Mutating a nanobody against an RNA binding protein from Cystobacterineae

Our target is an RNA binding protein from Cystobacterineae, possibly a single domain of it: MPLNGKQRRALRAKGHHLEPVVIVGQSGVTEGLLSAVEQALKDHELIKVKINEGPETRHEAADRLAEGTSSELAQLLGRTALLFKARKKDSAFDDITGHSTQSPREPKPAARRPAARKSGARKSAPRRKSPTR

Our starting nanobody, numbered sequentially rather than by an antibody scheme, is: QVQLVESGGGLVQAGGSLRLSCTASGRGASIVSAAWFRQAPGKEREFLATVFMRSGRTYYMDSVKGRFTISRDKGKNTVYLQMDSLKPEDTAVYYCTARVSRDDYRSYWGQGTQVTVSS

Every structure and every effect on binding here is a computed prediction, not a measurement.

Round 1. We begin with R102→K and S107→R in the binder's CDR3. R102 has no stable partner, while S107 rests against target E19 and hydrogen-bonds to the target backbone at H17 and E19. Judged against the starting design, our first reference, the predicted hold is far looser. The binder docks differently, with K102 free and R107 only grazing target P2, D63, E67 and E72. The contacts don't explain the move, and we keep the reference.

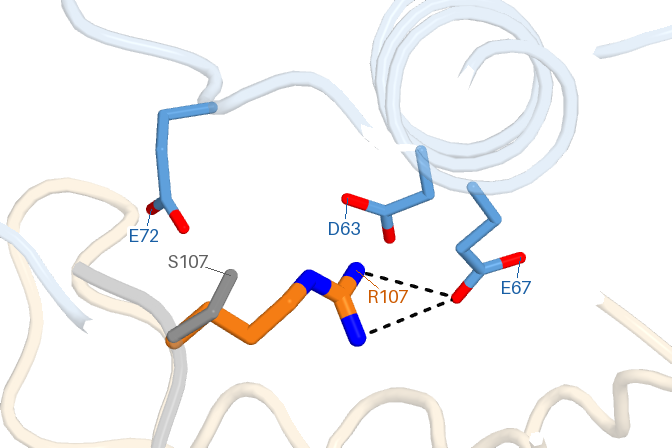
S107→R near target D63, E67 and E72, with the binders superimposed, the old side chain gray, the new one orange and the target residues blue. These views use one predicted model apiece and draw its polar contacts as dashes; a bond that most other predictions lack is treated as absent in the text.

Round 2. Next come R57→V in CDR2 and R99→W, Y105→F and S107→R in CDR3. On the target, R57 touches S35 and Q39; R99 touches L18 and hydrogen-bonds to H44 and the L46 backbone; Y105 meets K14 and F93; and S107 holds H17 and E19. Together, the mutations seem to enhance predicted affinity, so this becomes the reference. W99 now lies against target V21 and H44, V57 against Q39, and F105 against L18. R107 forms a salt bridge with target E19 and a hydrogen bond to the P20 backbone. Elsewhere, binder S55, M61 and R102 gain contacts, while S33, T50 and R54 lose polar ones. The aromatic packing and the charge pair plausibly help, but we can't credit any one mutation.

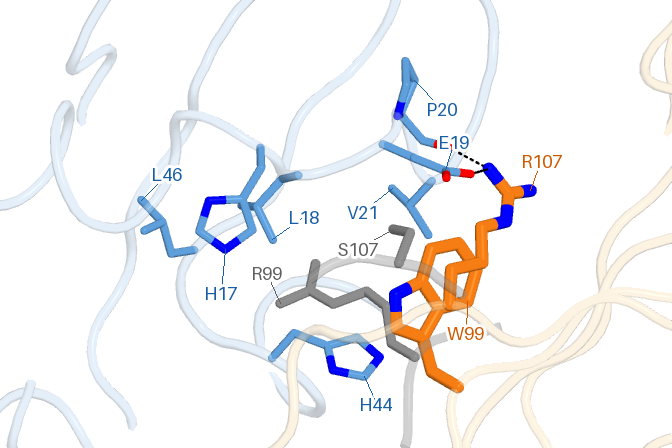
R99→W and S107→R, with target H17 through V21, H44 and L46.

Round 3. We try S33→Q in CDR1 and Y59→L in CDR2. S33 only brushes target H44, whereas Y59 covers target G32, L33 and A36 and hydrogen-bonds to the I23 backbone. If tested, this pair is predicted to come out far behind the reference. The binder shifts, Q33 reaches the backbone of target V21, and binder V32 leaves target H44. L59 keeps target L33 and A36, but its side chain cannot hydrogen-bond, which may be part of the cost.

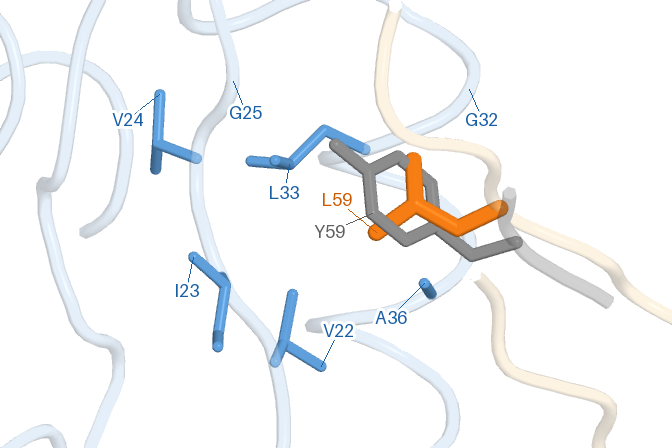
Y59→L, with target I23, G32, L33 and A36.

Round 4. Now we take R54→S, in CDR2, where the reference's arginine has no lasting contact. With this mutation, the binder is expected to bind more tightly, and we carry it forward. S54 hydrogen-bonds to target Q39, and binder V57 settles onto target S35 and A36, although V32 and Y59 each give up some packing. A short polar side chain probably suits this spot beside the target helix better than a long, unpaired charge.

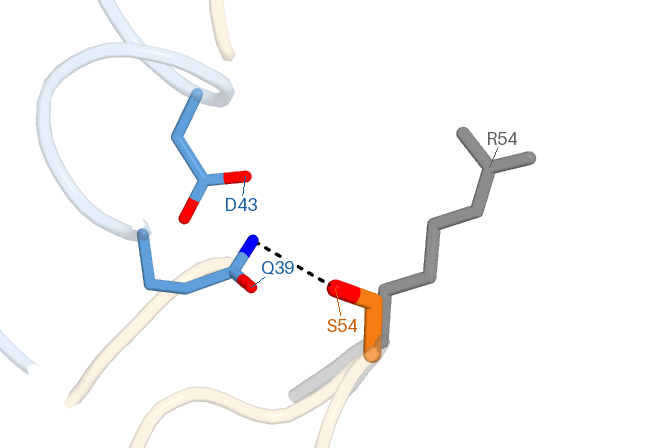
R54→S, with target Q39 and D43.

Round 5. Here Y59→R joins S101→T, D103→F and F105→N in CDR3. Y59 holds target I23, L33 and A36, S101 grazes target H44, D103 pairs with target R87, and F105 lies on target L18 and F93. Compared with the reference, the modelled grip is much looser. The binder sits differently: R59 meets target A92 and F93, close to the like charge of K14, while F103 and N105 land around target I23 and T101 is free. Removing two aromatic contacts and a salt bridge may undo the earlier arrangement.

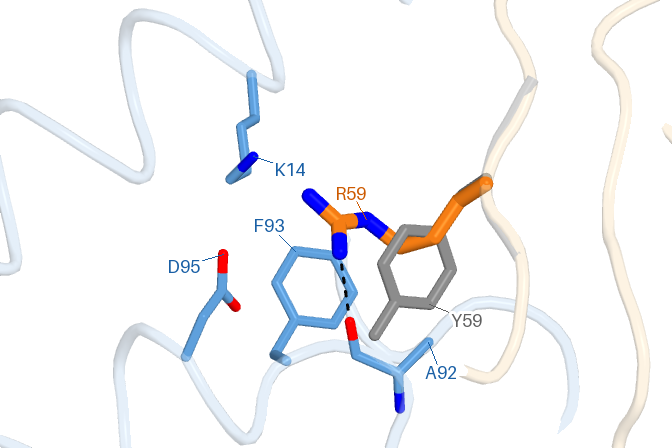
Y59→R with the binders superimposed, near target K14, A92 and F93.

Round 6. We combine S33→L, S54→R, W99→R and R106→K, spanning all three binder loops. S33 skims target H44, S54 bonds to target Q39, W99 covers target V21 and H44, and R106 is unengaged. This set seems to diminish predicted affinity sharply. No reliable placement emerges, so we have no new contacts to read. Reversing the serine mutation of round 4 probably contributes, as may losing the tryptophan ring.

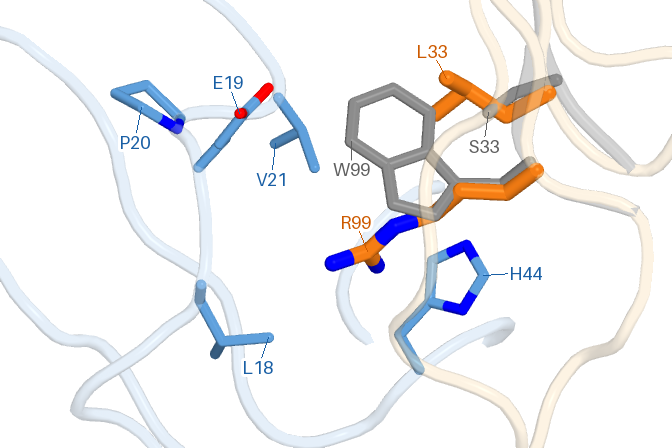
W99→R and S33→L, with target L18 through V21 and H44.

Round 7. Consider F52→S in CDR2 with S101→N, R102→G and Y108→N in CDR3. F52 lies across target A36, Q39 and A40. R102 makes backbone-mediated hydrogen bonds with target K42 and H44 and sits against the positive R87; S101 and Y108 touch little or nothing. In a test, we would expect this variant to trail the reference badly. S52 hydrogen-bonds to target Q39 and D43, the other new residues find no partner, and binder Y59 loses its backbone bond. Polar bonds may be a poor trade for a ring covering two alanines, though that mutation isn't isolated.

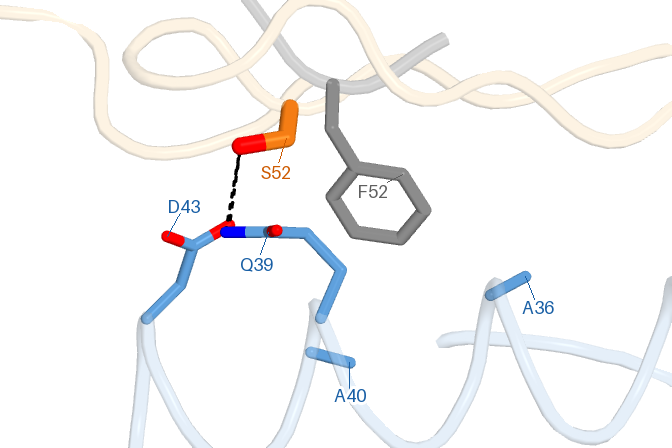
F52→S, with target A36, Q39, A40 and D43.

Round 8. D103→P replaces the CDR3 aspartate that forms a salt bridge with target R87. With proline here, the binder is expected to bind far less tightly. P103 has no stable contact, and the packing regained by binder V32 and Y59 doesn't compensate. The cause could be the lost charge pair, proline's restriction of the loop backbone, or both.

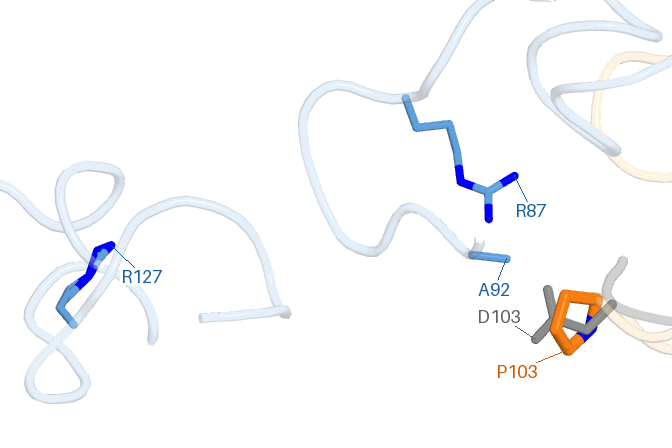
D103→P, with target R87, A92 and R127.

Round 9. We turn to S55→H and V57→F in CDR2, plus S101→R and Y108→F. S55 hydrogen-bonds to target Q39, V57 rests on target S35 and A36, S101 brushes target H44, and Y108 is free. Set beside the reference, this variant has a far weaker predicted hold. Its position on the target is uncertain. One possibility is that two rings crowd the helix where small side chains fit.

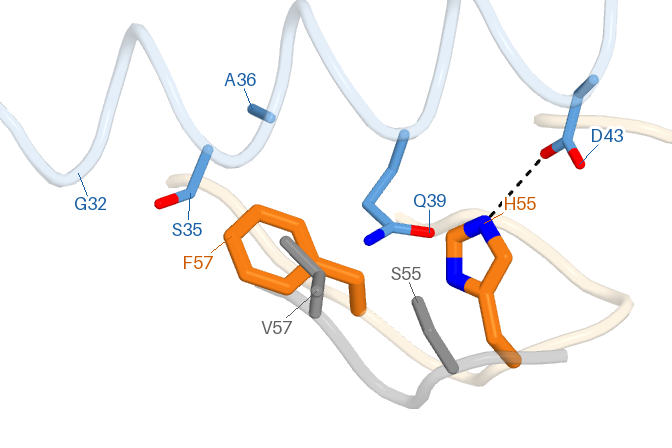
V57→F and S55→H, with target S35, A36 and Q39.

Round 10. This time T50→V in CDR2 accompanies R106→D, R107→Q and Y108→R. T50 lightly touches target V22, R107 holds target E19 and the P20 backbone, and the other two lack partners. The combination appears to lower computed affinity. The binder shifts, and its Y59 loses the bond to target I23. Among the new residues only Q107 keeps a contact, lying against target E19 without the salt bridge or backbone bond, a plausible source of the loss.

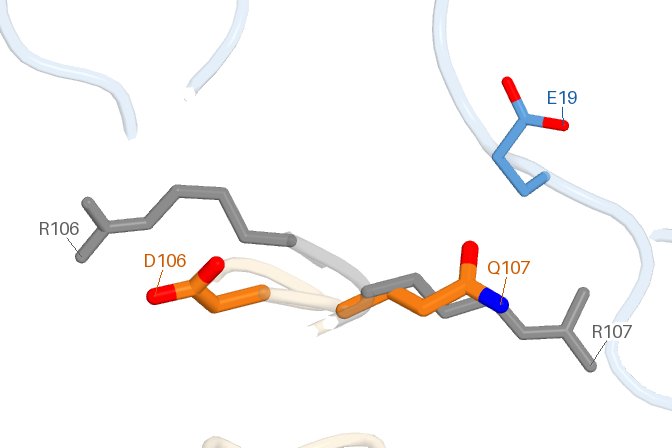
R107→Q and R106→D with the binders superimposed, near target E19.

Round 11. Our mutations are S54→H, V57→W, R102→V and D103→Q. S54 and V57 meet the target helix at Q39, S35 and A36, while R102 and D103 between them engage target K42, H44 and R87. Put to the test, this variant is predicted to fall far short of the reference. The modelled complex is too uncertain to interpret. Extra bulk against the helix and lost polar contacts in CDR3 are both candidate explanations.

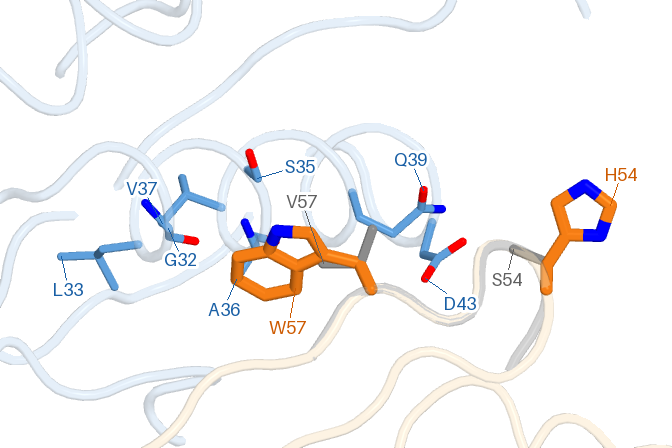
V57→W and S54→H overlaid on the reference, with target S35, A36 and Q39.

Round 12. We pair T50→Y with W99→M. T50 just reaches target V22, and W99 sits against target V21 and H44. With these two, the binder is expected to bind much less tightly. It has no dependable docking position. Tyrosine may be too large for its site, or flexible methionine may not replace a broad, flat ring; we can't separate the two.

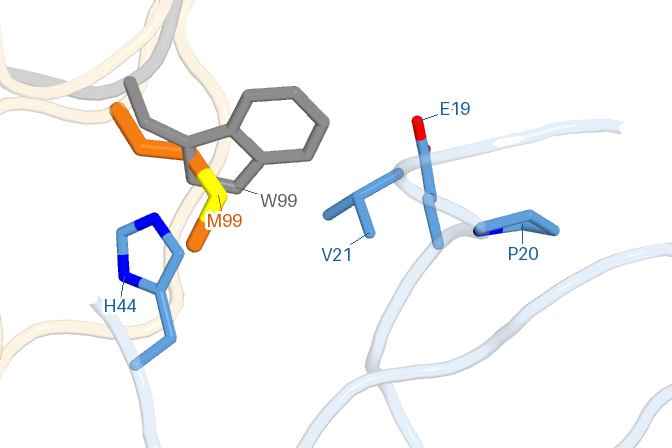
W99→M, with target E19, P20, V21 and H44.

Round 13. Take S54→R, V57→T, D104→Y and R107→S. S54 bonds to target Q39, V57 touches target S35 and A36, D104 is free in CDR3, and R107 grips target E19 and P20. Relative to the reference, the computed hold is far looser. Y104 gains target H44 and T57 meets target Q39, but R54 has no partner and S107 merely rests on target E19. The new packing apparently cannot make up for the polar links lost at binder positions 54 and 107.

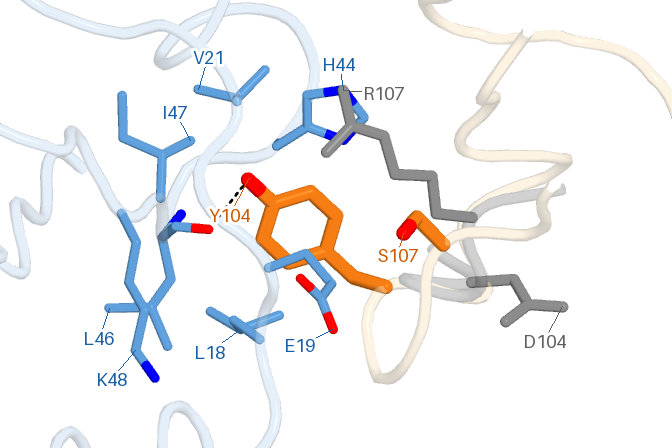
D104→Y and R107→S, with target L18, E19, V21 and H44.

Round 14. Now V32→P in CDR1 comes with R102→Y, D104→G and R107→I. V32 touches target D43, R102 meets target K42, H44 and R87, D104 is unengaged, and R107 pairs with target E19. These seem to reduce predicted affinity greatly. P32 contacts target D43 and H44, Y102 and G104 are free, and binder V57 loses its helix packing. I107 still touches target E19 but cannot complement its charge. That may matter, as may the effects of proline and glycine on loop shape.

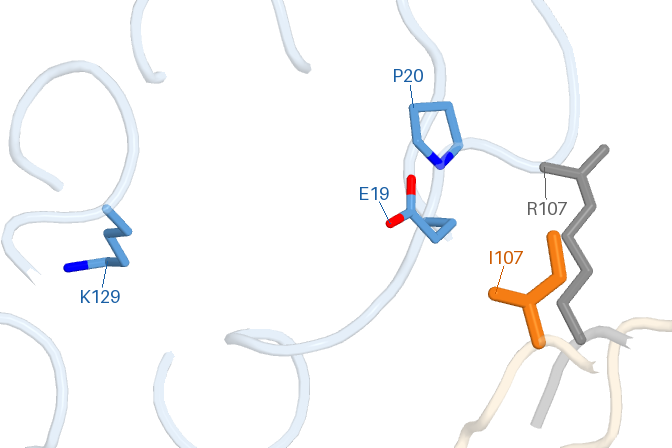
R107→I, with target E19, P20 and K129.

Round 15. We look at V57→I, Y59→R, D103→F and R106→L. V57 and Y59 cover target L33, S35 and A36, with Y59 also bonding to the I23 backbone; D103 pairs with target R87, and R106 is free. If tested, this design is expected to finish far behind the reference. It can't be placed with any certainty. It shares Y59→R and D103→F with round 5, which casts suspicion on those two without telling them apart.

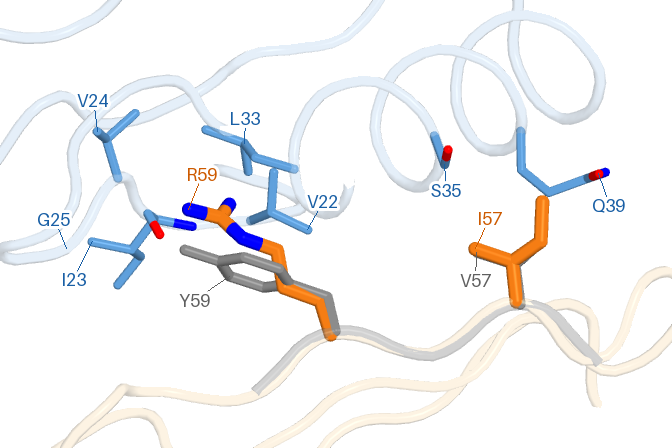
Y59→R and V57→I overlaid on the reference, with target I23, L33, S35 and Q39.

Round 16. Here we have S33→T and R102→K. S33 grazes target H44, and R102 bonds with target K42 and H44 while lying against R87. With this pair, the binder is expected to bind more tightly, making it the new reference. T33 hydrogen-bonds to target H44, and K102 has no steady partner. Binder V32 regains target H44 and W99 adds target E19, while V57 leaves the helix. The new bond, or relief of repulsion from target R87, could explain the gain. Notice that both mutations of round 1 are now present, so their effect seems to depend on their surroundings.

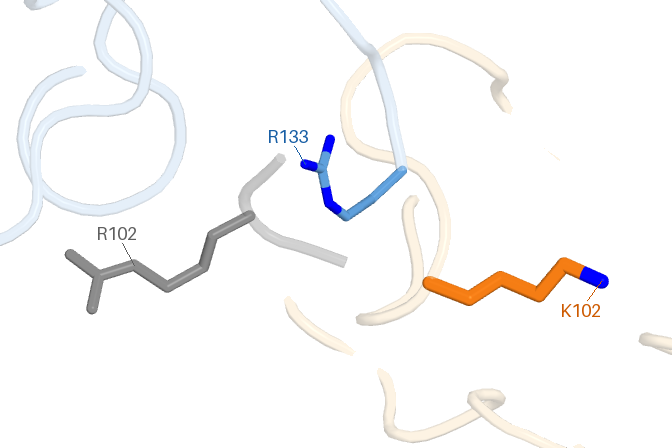
R102→K with the binders superimposed, near target R133.

Round 17. We try S54→R, W99→R, K102→R and D104→T. S54 bonds to target Q39, W99 covers target E19, V21 and H44, K102 is free, and D104 skims target L18 and H44. Judged against the reference, the predicted hold is much looser. No trustworthy arrangement emerges. As in round 6, arginine returns at binder positions 54 and 99, suggesting that the serine's bond, the tryptophan's packing or both are missed.

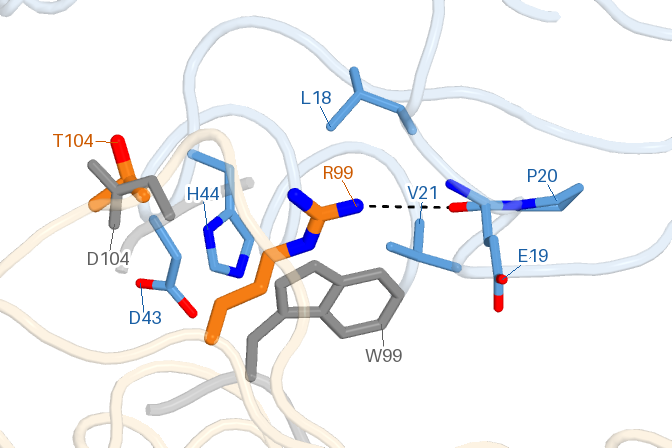
W99→R and D104→T, with target L18, E19, V21 and H44.

The best design overall is the one from round 16, predicted to bind far better than the start. It carries S33→T, R54→S, R57→V, R99→W, R102→K, Y105→F and S107→R, and its sequence is: QVQLVESGGGLVQAGGSLRLSCTASGRGASIVTAAWFRQAPGKEREFLATVFMSSGVTYYMDSVKGRFTISRDKGKNTVYLQMDSLKPEDTAVYYCTAWVSKDDFRRYWGQGTQVTVSS

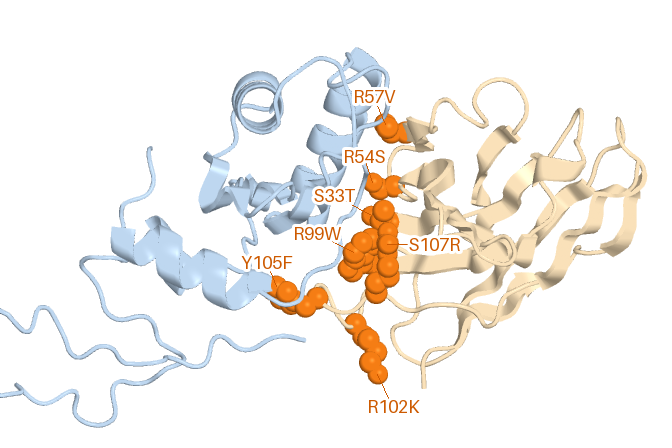
The whole final complex, with the target pale blue, the binder pale orange and the side chains that differ from the start as orange spheres.

So what does this target want? Along its helix from G32 to A40, the predictions favor aromatic binder residues beside small polar ones. F52 covers target A36, Q39 and A40, and Y59 combines helix packing with a hydrogen bond to the backbone of target I23. Serines at binder positions 54 and 55 bond to target Q39, and R54→S is the only gain traced to a single mutation. Nearby, the binder's F47, T50, M61 and D62 hold the target loop from V22 to S27.

Around target L18 to V21 and H44, the predictions favor a broad ring at binder position 99, a phenylalanine at 105 for target L18 and F93, and an arginine at 107 that can reach both target E19 and the P20 backbone. Compact binder residues V32 and T33 supply packing and a hydrogen bond at target H44. These preferences come from combined mutations, so each is less certain on its own.

The predictions argue against proline at binder position 103, even though D103 has no steady contact in the final model, and against arginine at 54. More tentatively, they discourage bulky rings at 50, 54, 55 and 57, removing the aromatics at 52, 59, 99 and 105, and giving up the positive charge at 107.